Biochemist: Which surface of the target does this binder cover?

Structural biologist: The target is the probable GTP-binding protein EngB from Gammaproteobacteria. The 72-residue minibinder lies across a helix near its C-terminus and a neighbouring loop near its N-terminus. All structures and changes in binding discussed here are predictions, not measurements.

Biochemist: The target sequence is: MAKFILPVYQEAKYLTSAAEFSDLPPDTGVEIAFIGRSNAGKSSALNVITGIKGLARISKTPGRTQMINFFSLNEKQCLVDLPGYGYAKVPRMIQERWEKLVNSYLKRRSSLRGLVVVMDIRHPLKEADEDVIEGAMKYSVPLHILLTKSDKLGQSVANRVFSTVQSRLIAYSDEISVQLFSSHDRTGLDEVKMLLNNWYIKKSNTKKKSCV

The starting binder is: SPTPKELFQIILEEIAKDPKNPKEMTDAVAKKMTPEQLHDTAVWILKNQSPQDKLAALIHQTLVDELNRKRQ

Predicted starting complex, target first:
């Protein structure tokens, strides 16, 4: 083990898309996944983190909104854009397909080092968000909550929502981290980048792999 | 030559001189650091400071940005 690799987020490039678990690229590197309800600000957060304005447009391309999208940072490190959830009037078959894909990913993907759950600060911790958090906890996936669009609230209100969310998450684990974020004014950008860098340099949990 | 921990302490001392401008004070030190020092200090911060510490995150990201600039 020579040196730890600190990614250059501006070098992010589309790698591939997966519609099913079998389509995933080789499970040999280190990746961090982003997930959130539709319109939670996941695309804007990814664009600001990478400094690439159009990066997440691939996830909104017809035929790719229900796929896992991979963006390489280098030969060993990826950002992963999981399909959004919480759409109104989604056919049951599409919801069940989403559940199978995401649950299989969280359960079986050894390269996954952590999951960032993106939530609009005005509508935090909906039932669907809690279902995702429970799934990640079940499979021992480290969690970070990104409360987006914090610029839409006054500082006092934003801080109260942050404290409320943090308090509710203690019921799941005191190891879940939460932060404020704004793509507009870049609040929390340094914090989330340091969190991602910390996850990228950590060793994998080999006990997760040896449960078979 | 100073260790990564000593470089982090030097940065904190510079920030203490003008605490309202932590990025600028960090930049002043970072511009004098080699790419190896920048990298090793940034990694030391990841291992020894919380990402939820706003000052630590600012220092870390400022060192990483300077490292990336020097690698071009």
């Amino acid at each position: 083990m020579a040196k730890f690799i600190l990614p250059v987020y501006q070098e992010a490039k589309y790698l591939t898309s997966a519609a099913e678990f079998s389509d995933l690229p080789p499970d040999t590197g280190v990746e961090i996944a982003f997930i959130g309800r539709s319109n939670a600000g996941k695309s804007s957060a990814l664009n600001v983190i990478t400094g690439i304005k159009g990066l997440a447009r691939i996830s909104k391309t017809p035929g790719r909104t229900q796929m896992i999208n991979f963006f390489s940072l280098n030969e060993k490190q990826c950002l992963v854009d999981l399909p959004g959830y919480g759409y109104a009037k989604v056919p049951r078959m599409i919801q069940e397909r989403w559940e199978k894909l995401v649950n299989s990913y969280l359960k079986r993907r050894s390269s996954l080092r952590g999951l960032v759950v993106v939530m609009d600060i005005r509508h935090p911790l909906k039932e669907a968000d809690e279902d995702v958090i429970e799934g990640a906890m079940k499979y021992s996936v480290p969690l970070h909550i990104l409360l987006t669009k914090s610029d839409k609230l006054g500082q006092s209100v934003a801080n109260r929502v942050f404290s409320t969310v943090q308090s509710r998450l203690i019921a799941y684990s005191d190891e879940i981290s939460v932060q404020l974020f704004s793509s507009h004014d870049r609040t929390g950008l340094d914090e989330v980048k340091m969190l991602l860098n910390n996850w990228y340099i950590k060793k994998s949990n080999t006990k997760k792999k040896s449960c078979v | 030559s100073p260790t990564p921990k000593e470089l982090f302490q030097i940065i904190l001392e510079e920030i203490a001189k003008d605490p309202k401008n932590p990025k600028e004070m960090t930049d002043a030190v970072a511009k004098k650091m080699t790419p190896e020092q920048l990298h090793d200090t940034a990694v030391w911060i990841l291992k020894n400071q919380s990402p939820q510490d706003k000052l630590a995150a600012l220092i870390h990201q400022t060192l990483v940005d300077e490292l990336n600039r020097k690698r071009q």

How do they meet?

Structural biologist: Binder helix 3 covers F4 and L6 in the target's loop and reaches M194, N197, N198 and I201 on the target's helix. Binder helix 4 also meets M194, along with the target's charged D190, E191 and K193. Each trial mutates the baseline, the best binder so far, and is compared with it.

Biochemist: What does H39T do?

Structural biologist: It lowers predicted affinity. H39, on binder helix 3, hydrogen-bonds to the backbone of target F4 and rests against target L6. Threonine keeps neither contact, probably because it is too short to reach.

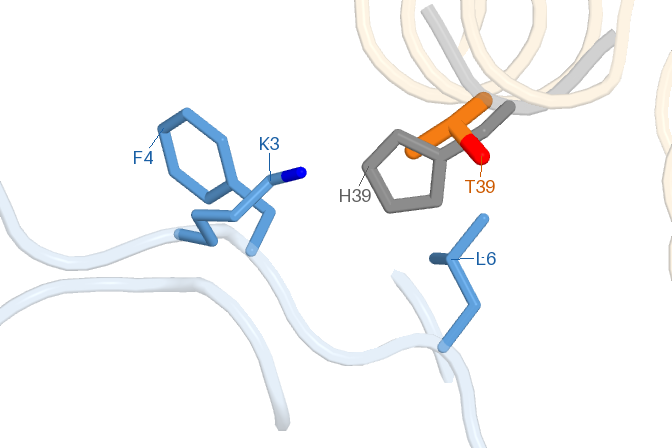
H39T beside target K3, F4 and L6, with the old side chain gray, the new one orange and target residues blue. These views use one predicted model apiece and draw its polar contacts as dashes; the text follows the consensus of the predictions, so the two can differ.

Biochemist: And A56E, on helix 4?

Structural biologist: That is predicted to be harmful. Alanine and glutamate both only graze target M194, so the contacts don't explain the loss. Added negative charge may be unwelcome near the target's acidic D190 and E191.

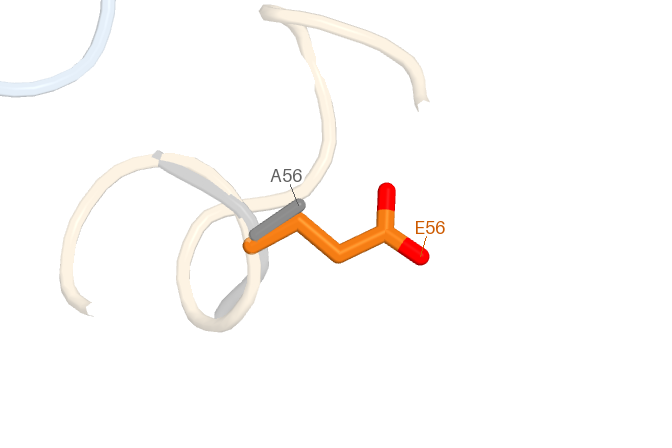
A56E, with no target residue near enough to draw.

Biochemist: How does N68Y fare?

Structural biologist: It is predicted to be neutral and is not kept. N68, late in binder helix 4, just brushes target V8. Tyrosine lies against target P7 and V8 and hydrogen-bonds to the backbone of L6, so extra contacts need not mean a better design.

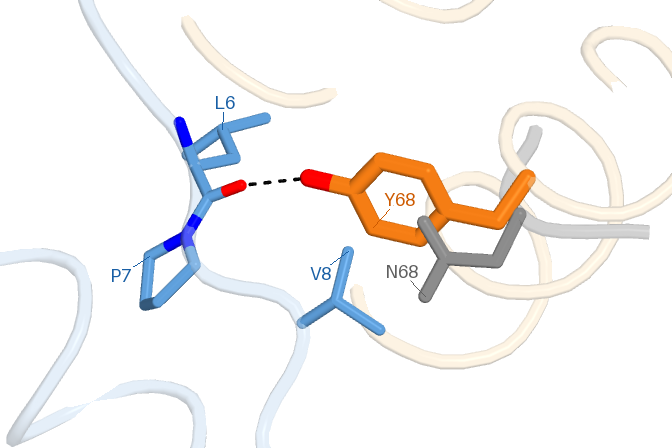
N68Y with target L6, P7 and V8.

Biochemist: What about L58V?

Structural biologist: Predicted affinity is about the same, and leucine stays. Either side chain at this helix 4 position scarcely reaches target D190, so shortening it seems to sacrifice little.

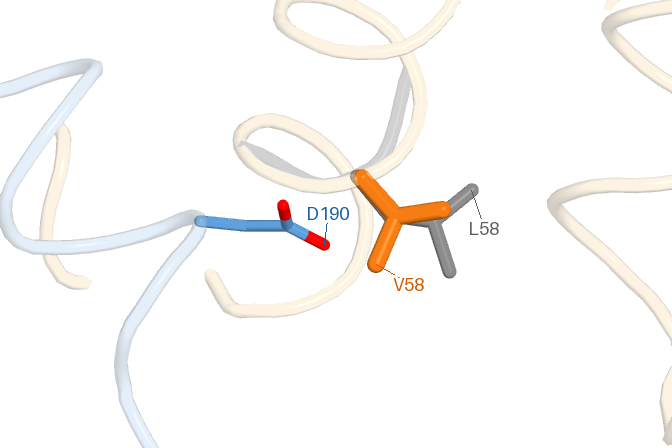
L58V next to target D190.

Biochemist: What happens with K23R?

Structural biologist: The design is more likely to bind, by the model, and becomes the baseline. The lysine on binder helix 2 has no stable contact with the target, whereas arginine forms a salt bridge with target D190. Both are positive, so the gain probably comes from arginine's longer reach and its guanidinium group, which pairs well with a carboxylate.

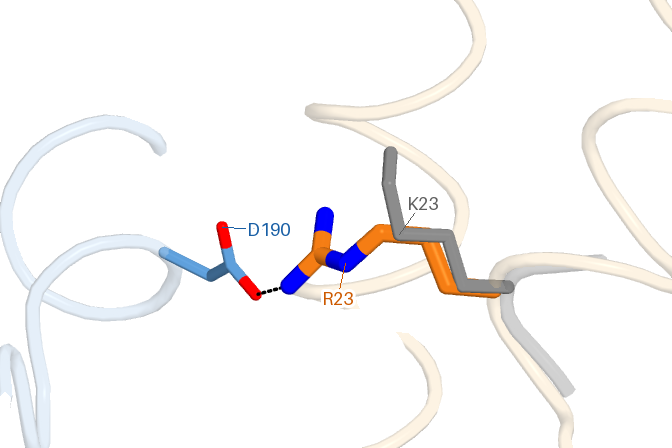
K23R with target D190.

Biochemist: And V43I together with Q49H?

Structural biologist: The pair is predicted to be beneficial, and both are carried forward. On helix 3, isoleucine sits against target F4 and L6, as valine does. In the following loop, histidine skims target M194, as glutamine does. Elsewhere, binder K54 gains contact with target E191, while binder H39 loses target L6. A larger hydrophobic side chain might fit more snugly, but this trial cannot credit either mutation.

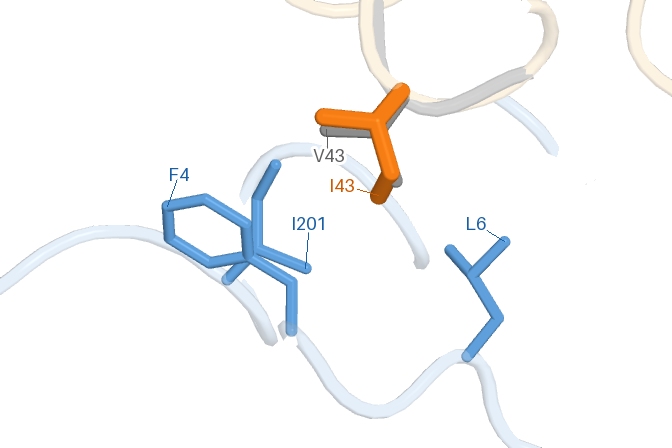
V43I with target F4, L6 and I201.

Biochemist: How about I45V with L46A?

Structural biologist: Predicted affinity is far lower. On helix 3, I45 presses on target M194, and L46 nestles among target M194, N197, N198 and I201, its backbone hydrogen-bonded to N198. The smaller replacements make only glancing contacts, and binder P51 also loses M194. New contacts, from binder K47 to target I201, binder H60 to target N197 and binder Q52 to the backbone of target V178, don't compensate. The pair probably hollows out the hydrophobic centre of the interface, though each mutation's share is unknown.

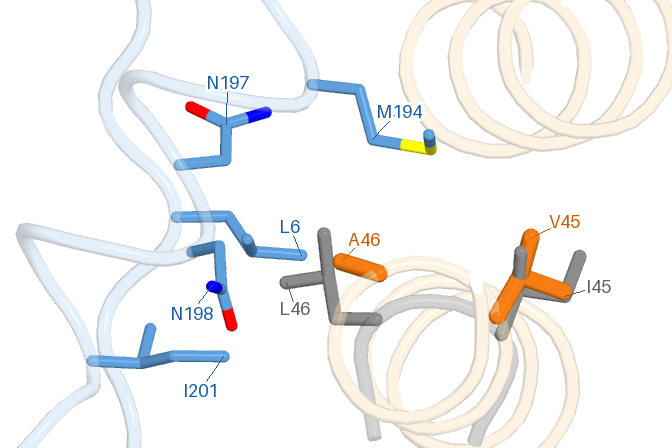
L46A and I45V with target L6, M194, N197, N198 and I201.

Biochemist: What comes of L58P with V64A?

Structural biologist: Together they are predicted to be harmless, but neither is adopted. Both lie on helix 4. Proline grazes target D190 much as leucine does, and alanine keeps valine's faint contact with target L6 while losing that with N197. Binder P51 and A56 pick up target E191 and M194, respectively, as binder K54 and I45 let go of them. These shifts may cancel out, and proline seems tolerated here despite its tendency to disrupt helices.

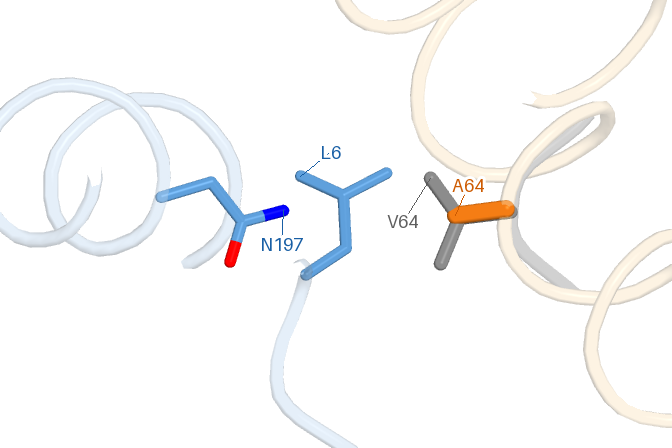
V64A with target L6 and N197.

Biochemist: What does L46F do?

Structural biologist: It is predicted to be strongly deleterious. Phenylalanine still meets target M194, N198 and I201, but the contact with N197 and the backbone hydrogen bond to N198 disappear. Binder K47 also loses target F4. The site appears to suit leucine's branched shape much better than a broad, rigid ring.

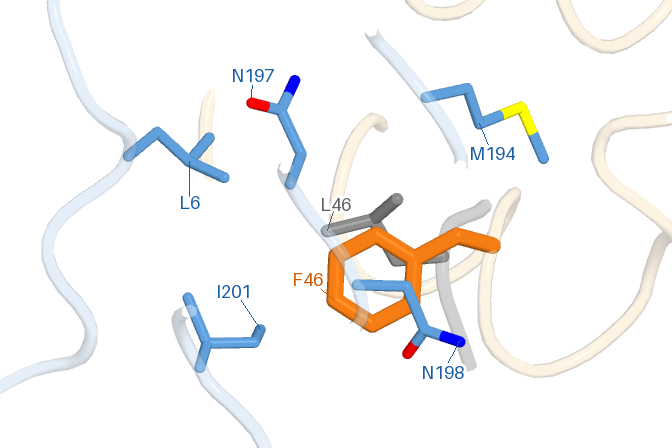
L46F among target L6, M194, N197, N198 and I201.

Biochemist: And K47Q?

Structural biologist: Predicted affinity is higher, so Q47 joins the baseline. Lysine at this helix 3 position leans on target F4, while glutamine hardly touches it. Reduced contact doesn't explain a gain, but removing a positive charge beside a hydrophobic patch may lower the cost of shedding water.

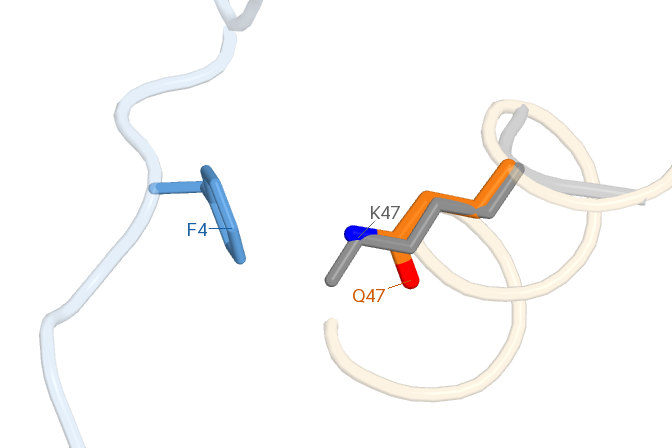
K47Q beside target F4.

Biochemist: How does I45F turn out?

Structural biologist: The design is less likely to bind, by the model. Isoleucine fits against target M194, whereas phenylalanine, although larger, only brushes it. The ring presumably cannot settle into the same space.

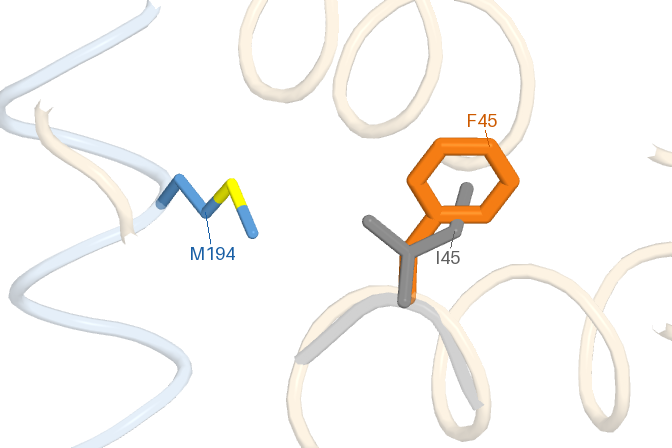
I45F with target M194.

Biochemist: What about A57G with N68E?

Structural biologist: That combination is predicted to be very harmful. On helix 4, A57 tucks against target D190, E191 and M194, while glycine keeps only faint contact with D190 and M194. Binder residue 68 rests on target V8 both before and after, and M194 gains binder A56 but loses binder I45. Glycine may leave a gap and loosen the helix, but the glutamate could contribute too.

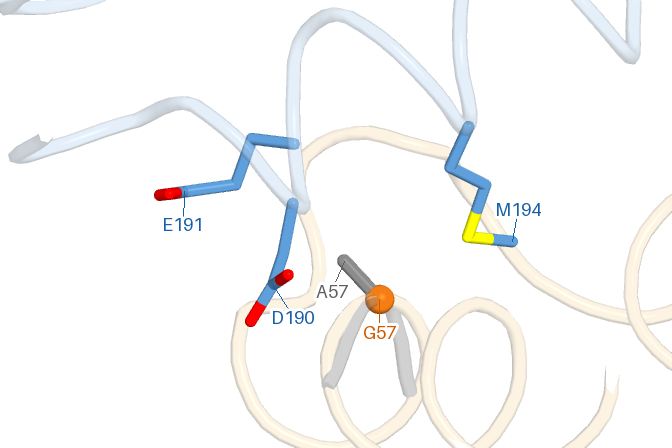
A57G with target D190, E191 and M194.

Biochemist: And A57N?

Structural biologist: It is predicted to be deleterious. Asparagine meets the same target residues as alanine, D190, E191 and M194, but binder K54 loses its contact with E191. A larger, polar side chain may crowd a close approach between the helices that suits a methyl group.

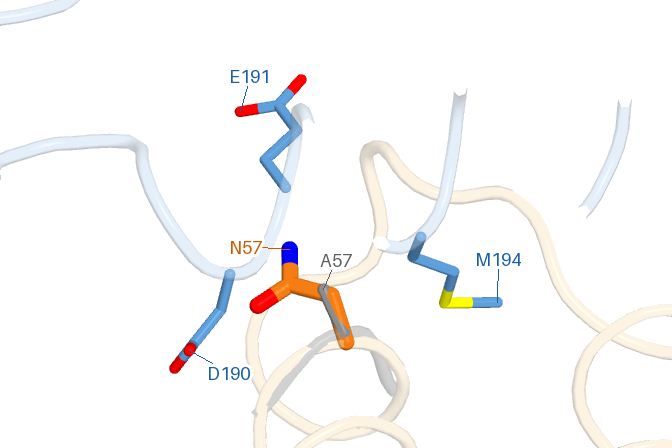
A57N beside target D190, E191 and M194.

Biochemist: What happens with the reversal R23K?

Structural biologist: Predicted affinity is lower, so arginine stays. The salt bridge to target D190 vanishes, and lysine finds no lasting contact in its place. This mirrors the forward mutation and supports the bridge as the source of that gain.

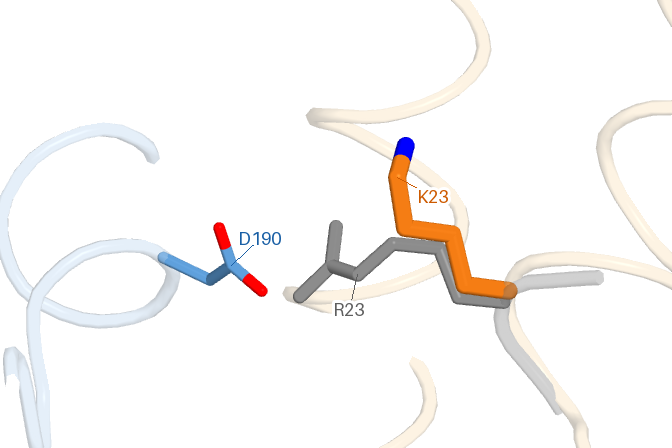
R23K with target D190.

Biochemist: And the reversal I43V?

Structural biologist: It is predicted to be neutral, and the baseline keeps isoleucine. In this baseline I43 reaches target I201 as well as F4 and L6, while valine covers only F4 and L6. The extra reach seems dispensable. Q49H may therefore have contributed to the earlier paired gain, but it is never tried alone, and the baseline now also carries Q47.

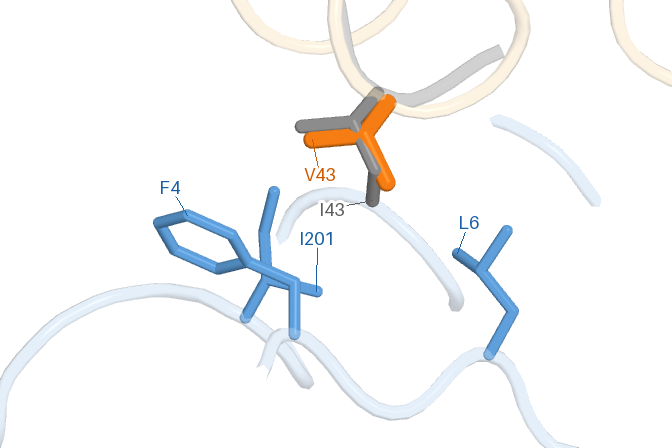
I43V with target F4, L6 and I201.

Biochemist: How do I45V and Q61F fare together?

Structural biologist: By the model, the design is far less likely to bind. Valine again retains only a light touch on target M194. On helix 4, Q61 lies against target D190 and K193, and phenylalanine keeps those contacts and adds M194. Binder H60 gains target L6, while binder N68 loses target V8. Weaker packing at position 45 and a nonpolar ring beside charged residues are both plausible costs, but neither is isolated.

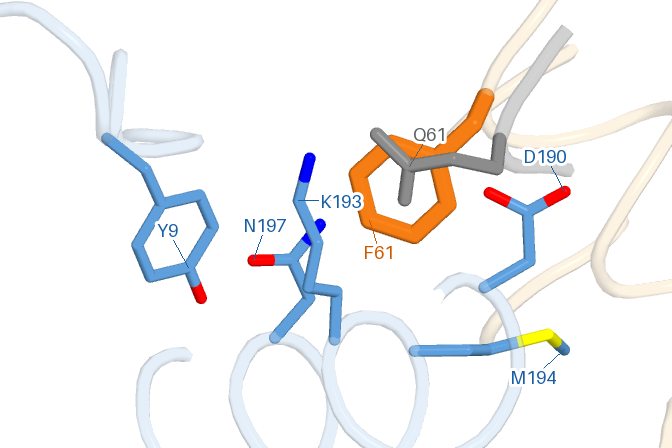
Q61F with target Y9, D190, K193, M194 and N197.

Biochemist: What about K31E with D53N?

Structural biologist: Predicted affinity is essentially unchanged, and neither is kept. Binder position 31 is on helix 2 and position 53 is in the loop before helix 4. Neither has a persistent target contact before or after, which probably explains why these charge changes are tolerated.

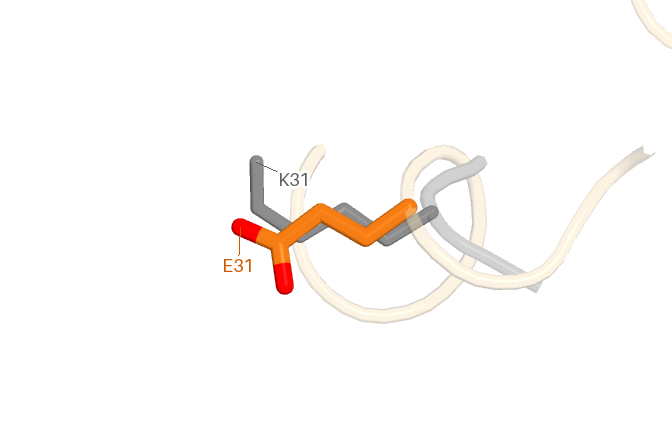
K31E, with no target residue close enough to show.

Biochemist: Which design is best overall?

Structural biologist: The one carrying K23R, V43I, K47Q and Q49H. Its predicted affinity is far higher than the starting binder's, and its interface is modelled with confidence.

Its sequence is: SPTPKELFQIILEEIAKDPKNPREMTDAVAKKMTPEQLHDTAIWILQNHSPQDKLAALIHQTLVDELNRKRQ

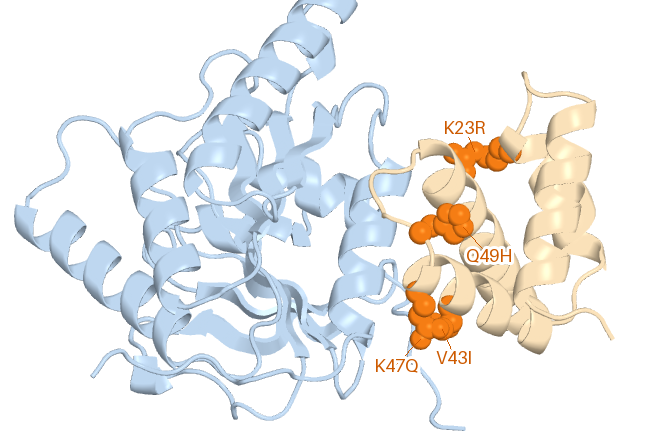
The final complex, with the target pale blue, the binder pale orange and side chains that differ from the start as orange spheres.

Biochemist: So what does this target want from a binder?

Structural biologist: The predictions favor a closely fitted aliphatic centre: binder I45 against target M194, and binder L46 among target M194, N197, N198 and I201. Along the target's F4 and L6, they favor histidine at binder position 39 for its hydrogen bond, isoleucine or valine at 43, and glutamine over lysine at 47. By the target's acidic D190 and E191, they favor a small alanine at binder position 57 and a salt-bridging arginine at 23. Binder P51, K54, H60 and Q61 also line the target's helix, though none is varied alone, and N68 rests on target V8.

They argue against phenylalanine at binder position 45 or 46, threonine at 39, glutamate at 56 and asparagine at 57. Shrinking 45 and 46, glycine at 57 and phenylalanine at 61 also look risky, on evidence from paired mutations only. Overall, the predictions reward matching shape and well-placed polar groups more than added bulk.